User: The target is the DUF4145 domain-containing protein from Microthrix.

Target sequence: MAPPVVPEAIARDYNEGAFVLDRSPRASAALARRCLEQVLEGYLSATGSDLKKQIDSVKEKVPENVYRGLHGLRTIGNFSVHLNKDTNTGQIVDVEPEEAEWTLEVLDLLFDFLFVAPARAQERIDGVNSKLKASGKPLIE

Starting minibinder: SRFRELREFKDRLFRLMLEYVRSFLENGGDPDGPEFQEFFDFFEYFDDRLNELWDNDPPDDELDAFLKDLEAFLEEYEARISR

Structure prediction before any mutation:
């Protein structure tokens, strides 16, 4: 499910979240959120004690299309787990499948930006460098 | 530091959730039923409290009391999964 280039520790929560999405949107959302927090912290140096703060902290570190996906999570309330803390609203709101799906889709964008696209670019550079080396020419760095 | 301890408990809590969900569904459990909902209410409570304690760096006695409750929860459900 996650691209093979994605580190196993990151891919595990994503894959499990995708697997259980139809059976338990709550489980899927929790797994996808932890996956997202690990990516933001581990690969984008995100700061803050909660996901909303972490998303704000990476605005300048990702492409605009990725940030719009992240911003959507921040504003749509894909944090229904945290919304259940508000004892004064009087309502517990279940996570809808669309919210879990949206988090997984944002993770797809992040995986492409952080892992897939760079790996593809490196493969092309390596291929050209192999030919340049065989011809005695300077390599691309 | 107590932050490493909180991180270890967070990892254990999520491992439990994954194993519980897998076991529950494999045994034909109803994810819309009260048993599954009750588990997730506890899971979400403990996860939210871990985040708050991480953010607030509480006194050791407050932290110890919470971690005792969290560990009891983890051990109860880990035993259920093992049966």

Model: Every structure and change in binding discussed here is a computational prediction, unconfirmed by measurement.

User: Explain whether V21W+E44Q gains or loses affinity. Binder V21, in helix 1, grazes target V20 and A27, while E44, in helix 2, forms a salt bridge with target R26.

Model: It is predicted to lose much affinity, so the starting design remains the parent sequence. No reliable binding mode emerges. Tryptophan may crowd the interface, and glutamine gives up the charge that pairs with arginine.

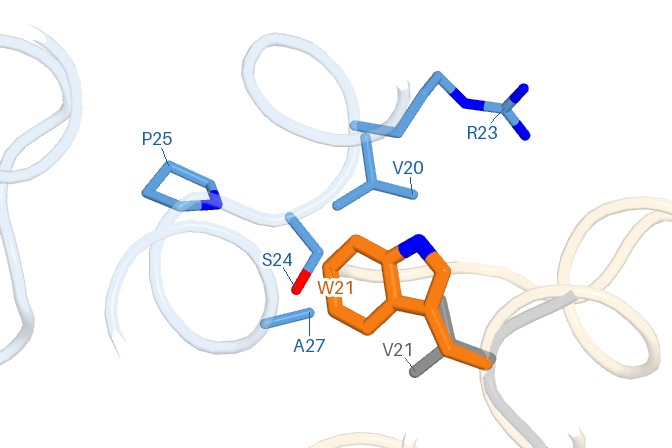
V21W on the parent's pose, with the old side chain gray, the new one orange, and target V20, R23, S24, P25 and A27 blue. Each close-up shows one of several predicted models, with close polar atoms joined by dashes; the discussion ignores those that don't recur across predictions.

User: If we introduce M17Q+N51D, should we expect improvement? M17 in helix 1 rests against target A27 and L31; N51 in helix 2 has no steady partner.

Model: No, expect a decline. The binder's placement becomes uncertain, perhaps because polar glutamine suits that hydrophobic patch poorly.

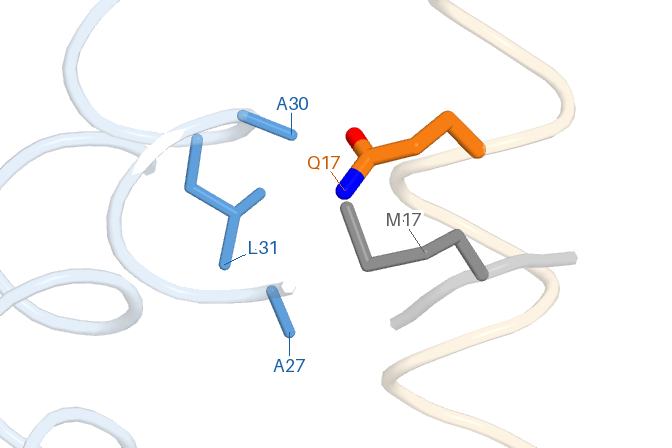
M17Q beside target A27, A30 and L31.

User: Is binding worse or better with F40Q+D41N? In helix 2, F40 lies against target R26 and A27, and D41 pairs with that arginine.

Model: Predicted binding is far worse, with no dependable pose. Removing a hydrophobic contact and a neighboring salt bridge together is the likely cost.

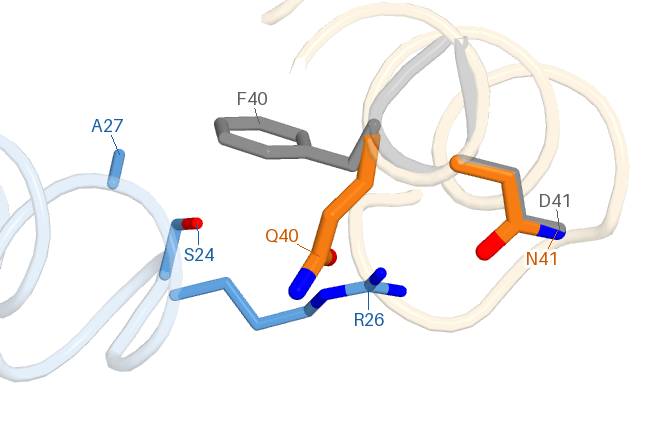
F40Q+D41N on the parent's pose, with target S24, R26 and A27.

User: Does F40Y+N51Q gain or lose affinity? It adds a hydroxyl to the ring against target R26 and A27, and lengthens the binder's unengaged N51.

Model: Predicted affinity drops sharply, and the complex is unresolved. The hydroxyl may be awkward to bury, though N51Q could contribute.

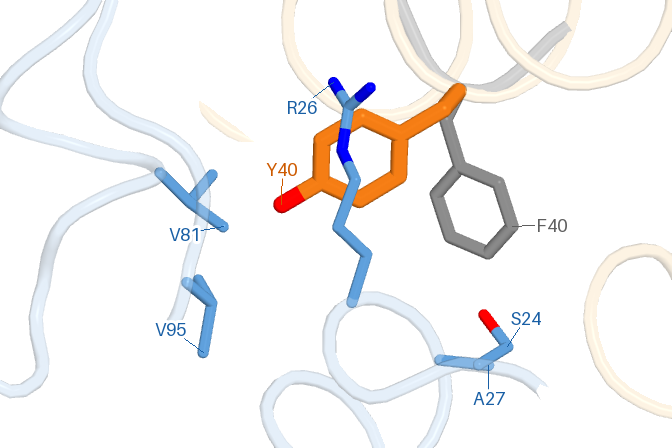
F40Y on the parent's pose, with target S24, R26, A27, V81 and V95.

User: Should we expect improvement from F40K+D47Y? It replaces the same ring, plus D47, a helix 2 residue without a steady contact.

Model: No, expect a steep decline. The binder finds no convincing position, possibly because lysine brings a positive charge beside target R26.

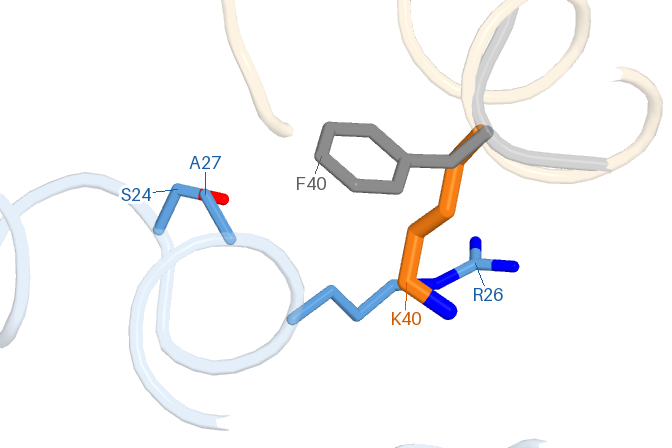
F40K on the parent's pose, with target S24, R26 and A27.

User: Is binding worse or better with F14W+Q37Y+D48V? F14 in helix 1 meets target A30 and R34. In helix 2, Q37 brushes target R26 and D48 has no regular partner.

Model: Far worse, according to the prediction. No trustworthy contacts remain to explain it, though tryptophan may be too bulky here.

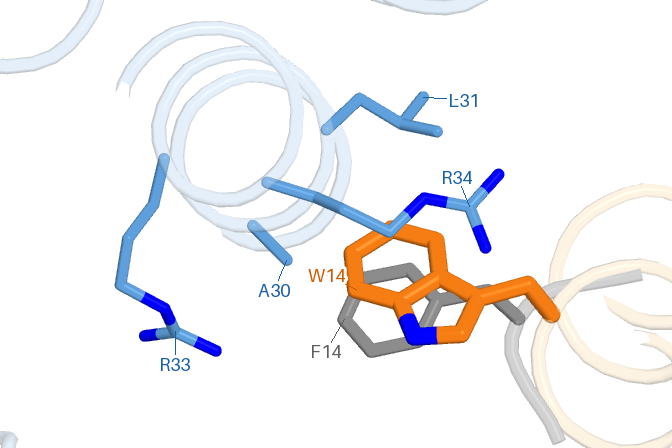
F14W beside target A30, L31, R33 and R34.

User: Explain whether E44F gains or loses affinity. It removes one of the acids paired with target R26.

Model: It loses predicted affinity, and the pose becomes doubtful. This lone replacement suggests that the charge pair matters and a hydrophobic ring cannot substitute for it.

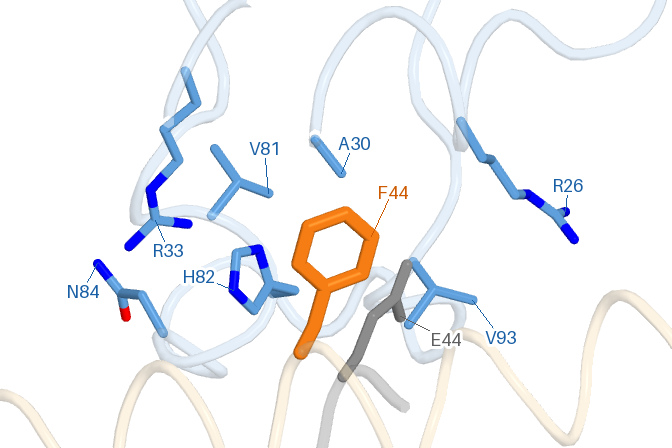
E44F among target R26, A30, R33, V81, H82, N84 and V93.

User: Would F14L+L25I+E44I improve the binder? F14 touches target A30 and R34, L25 in helix 1 meets target R23, and E44 pairs with target R26.

Model: No, expect a large decline, with no clear binding mode. Losing the salt bridge plausibly hurts again, and the other replacements may loosen the packing.

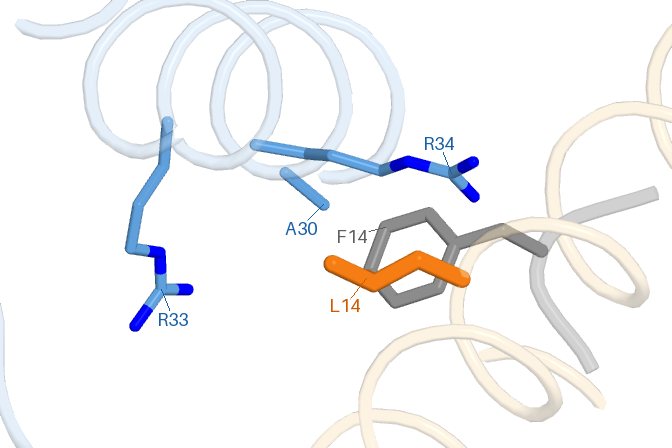
F14L beside target A30, R33 and R34.

User: Is binding worse or better with R15D? R15, in helix 1, makes no lasting target contact.

Model: Better in the prediction, so this variant becomes the parent sequence. D15 forms a salt bridge with target R34, probably turning an unfavorable charge into an attractive one.

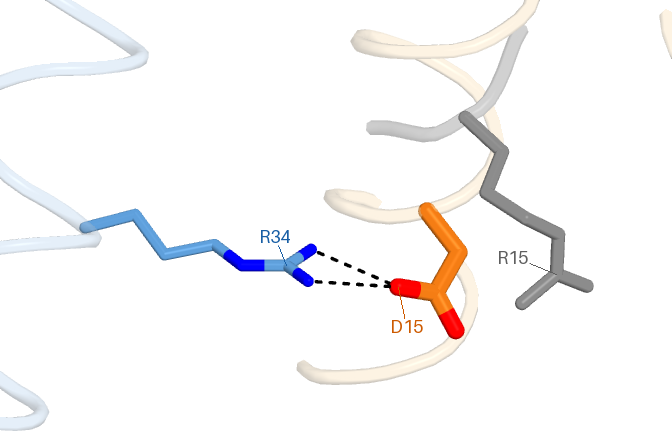
R15D beside target R34.

User: Does V21A gain or lose affinity? In this parent, V21 sits against target A27.

Model: A large loss is predicted. Alanine hardly reaches A27, and a new backbone hydrogen bond between binder F40 and target R26 does not compensate. Valine seems to fill a space that alanine leaves open.

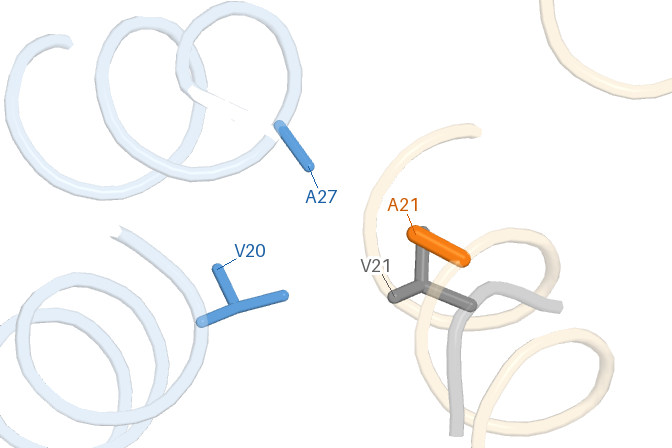
V21A beside target V20 and A27.

User: If we introduce F14I+E44D, should binding improve? F14 currently leans on target R34, and E44 pairs with target R26.

Model: No, expect a decline. The pose shifts: I14 meets target A30, L31 and R34, while binder V21 trades target A27 for F19. D44 hydrogen-bonds to target S24 and touches R26 without the salt bridge, so the shorter acid may lack the necessary reach.

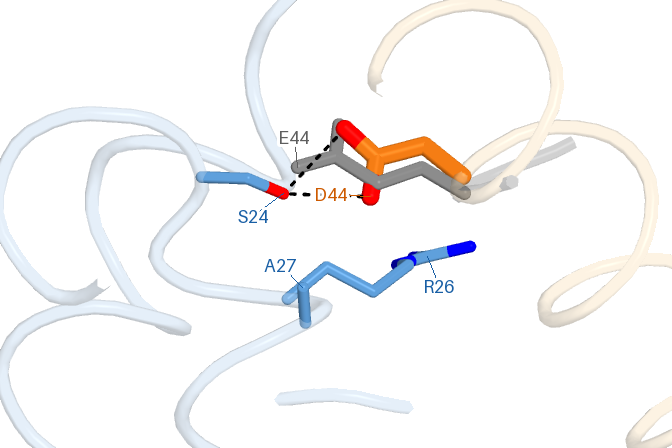
E44D with the old binder laid onto the new pose, beside target S24, R26 and A27.

User: Is binding worse or better with K10G+M17E+V21I? Along helix 1, K10 skims target E37, M17 contacts target A30 and L31, and V21 meets target A27.

Model: Much worse, as modelled, with no settled placement. Glutamate would put a charge on a hydrophobic patch, and glycine may weaken the helix.

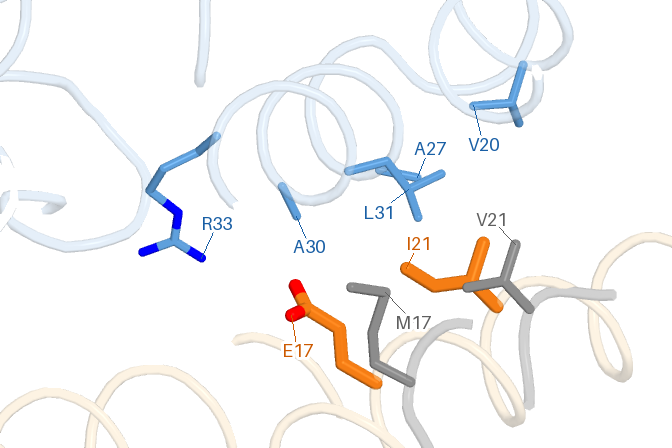
M17E+V21I beside target V20, A27, A30, L31 and R33.

User: Explain whether K10A+D48Y gains or loses affinity. Binder K10 only brushes target E37, and binder D48 has no consistent contact.

Model: It is expected to lose affinity. A10 has no steady partner, Y48 reaches target L83, and binder D47 gains a salt bridge with target R33. These contacts do not explain the decline.

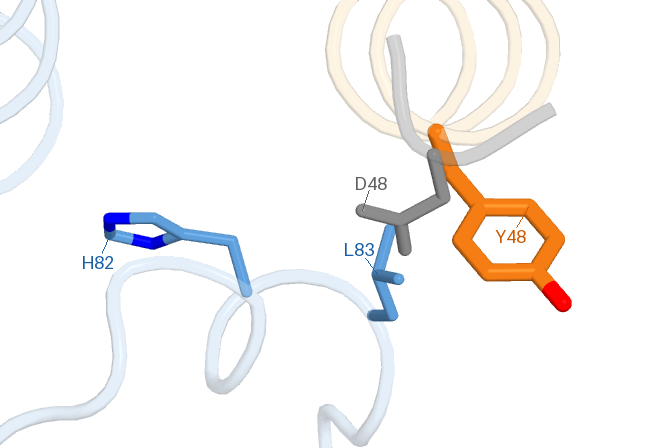
D48Y beside target H82 and L83.

User: Should we expect improvement from K10S+V21M+D41Y? The old residues respectively graze target E37, rest on A27 and pair with R26.

Model: No, expect a severe decline. The pose is unreliable; methionine may overfill valine's space, while tyrosine sacrifices a salt bridge.

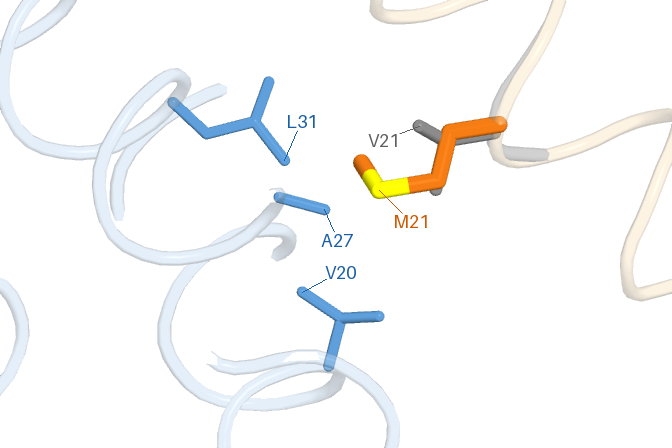
V21M on the parent's pose, with target V20, A27 and L31.

User: Is binding worse or better with R4A+L25F? In helix 1, R4 has no stable contact and L25 touches target R23.

Model: Predicted binding is better, and both replacements join the parent sequence. A4 stays unengaged, while F25 covers target V20 and R23. Binder R22 and F36 add packing against target E16 and A27, respectively. The ring's broader surface probably helps, although its effect is not separated from R4A.

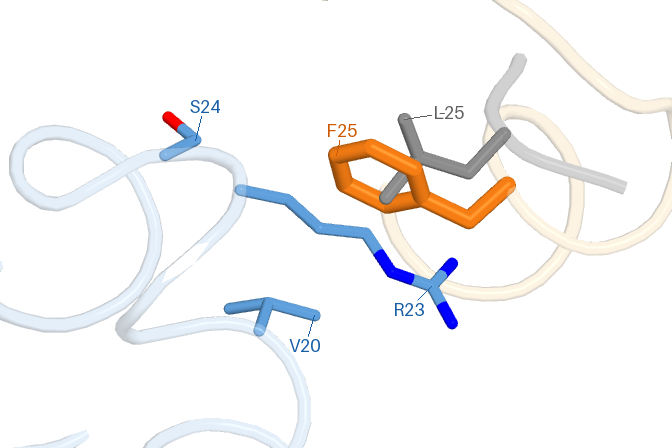
L25F beside target V20, R23 and S24.

User: Does R7S+F14L+D15N gain or lose affinity? In helix 1, R7 pairs with target E41, F14 has packing and a backbone hydrogen bond with target R34, and D15 now bridges target R12 and R34.

Model: Computed affinity falls steeply. L14 keeps its contacts, but S7 disengages and N15 scarcely reaches R34. Binder L18 leaves target R12 and E16, and binder R22 nears the like-charged R12. The lost salt bridges are the likeliest cause.

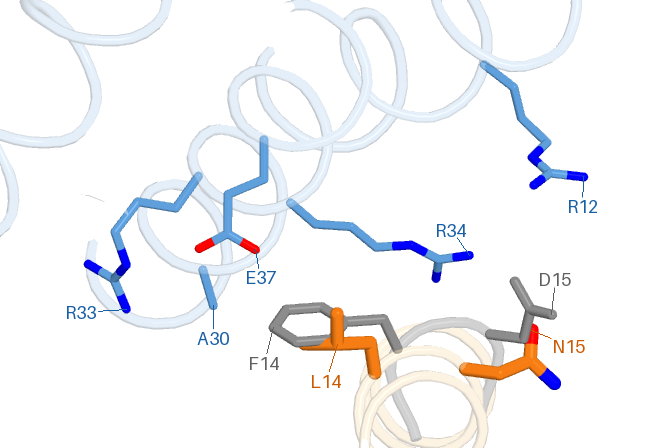
F14L+D15N beside target R12, A30, R33, R34 and E37.

User: Would F14Y+M17L+F40M improve the binder? F14 engages target R34, M17 touches target A30 and L31, and F40 lies against target R26 and A27.

Model: Yes, improvement is expected, making this the parent sequence. Y14 contacts target A30 and R34 and hydrogen-bonds to R33; L17 keeps target L31, and M40 keeps both partners. Binder V21 and F43 gain packing, while some contacts disappear, including D15's bridge to target R12. The added hydrogen bond may help, but no replacement can be credited alone.

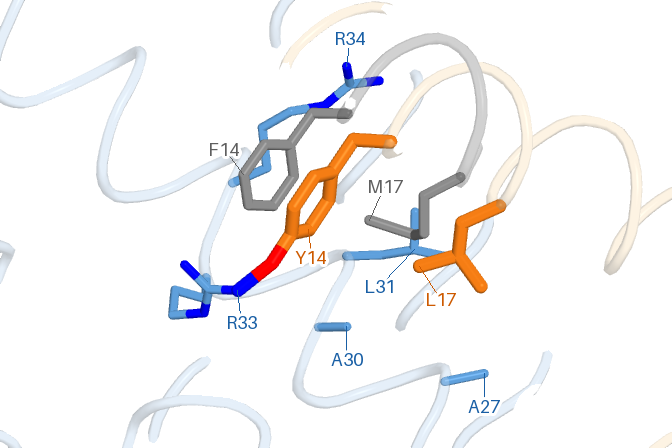
F14Y+M17L beside target A27, A30, L31, R33 and R34.

User: Is binding worse or better with L18A? L18, in helix 1, touches target R12, E16 and L31.

Model: Neither; predicted binding is about unchanged, and the parent keeps L18. Alanine retains only E16, while binder R22 and F25 pick up target F19 and S24, respectively, which may offset the loss.

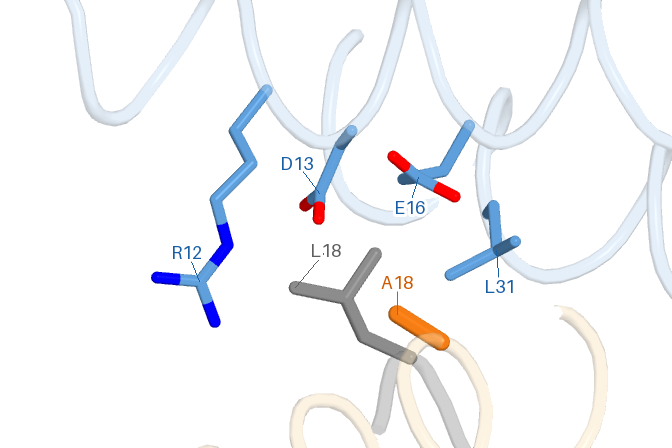
L18A beside target R12, D13, E16 and L31.

User: Explain whether D48G+R80K gains or loses affinity. D48 now rests against target H82, and R80 in helix 3 has no steady contact.

Model: Neither; predicted affinity is roughly conserved, and the parent stays. Neither new residue engages the target, suggesting that the H82 contact adds little.

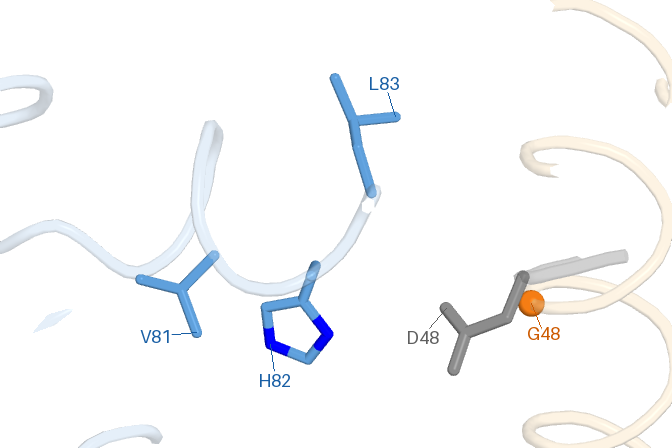
D48G beside target V81, H82 and L83.

User: Which design comes out best, and what does this target want from a binder?

Model: The best carries R4A+F14Y+R15D+M17L+L25F+F40M. It is predicted to bind far better than the start, with a confidently modelled interface.

Its sequence: SRFAELREFKDRLYDLLLEYVRSFFENGGDPDGPEFQEFMDFFEYFDDRLNELWDNDPPDDELDAFLKDLEAFLEEYEARISR

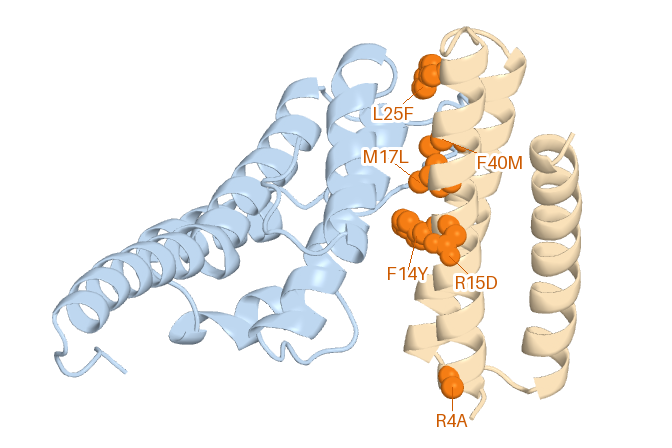
The final complex, with the target pale blue, the binder pale orange and the changed side chains as orange spheres.

The predictions favor a closely fitted hydrophobic center over target V20, A27, A30 and L31. Binder position 21 prefers valine: alanine seems too small, and every variant with something larger declines, though always alongside other replacements. Methionine or leucine suits position 17, and phenylalanine or methionine suits 40. Y14 and F25 offer aromatic packing against target R34 and R23, with Y14 also hydrogen-bonding to target R33.

Around that center, the predictions favor complementary charges: binder D15 for target R34, D41 and E44 for target R26, and D47 for target R33, with R7 and R22 facing target E41 and E16. Binder positions 18 and 48 appear to tolerate small side chains. The predictions argue against polar or charged residues at 17 and 40, resizing V21, a positive charge at 15, and removing the acids that face the target's arginines.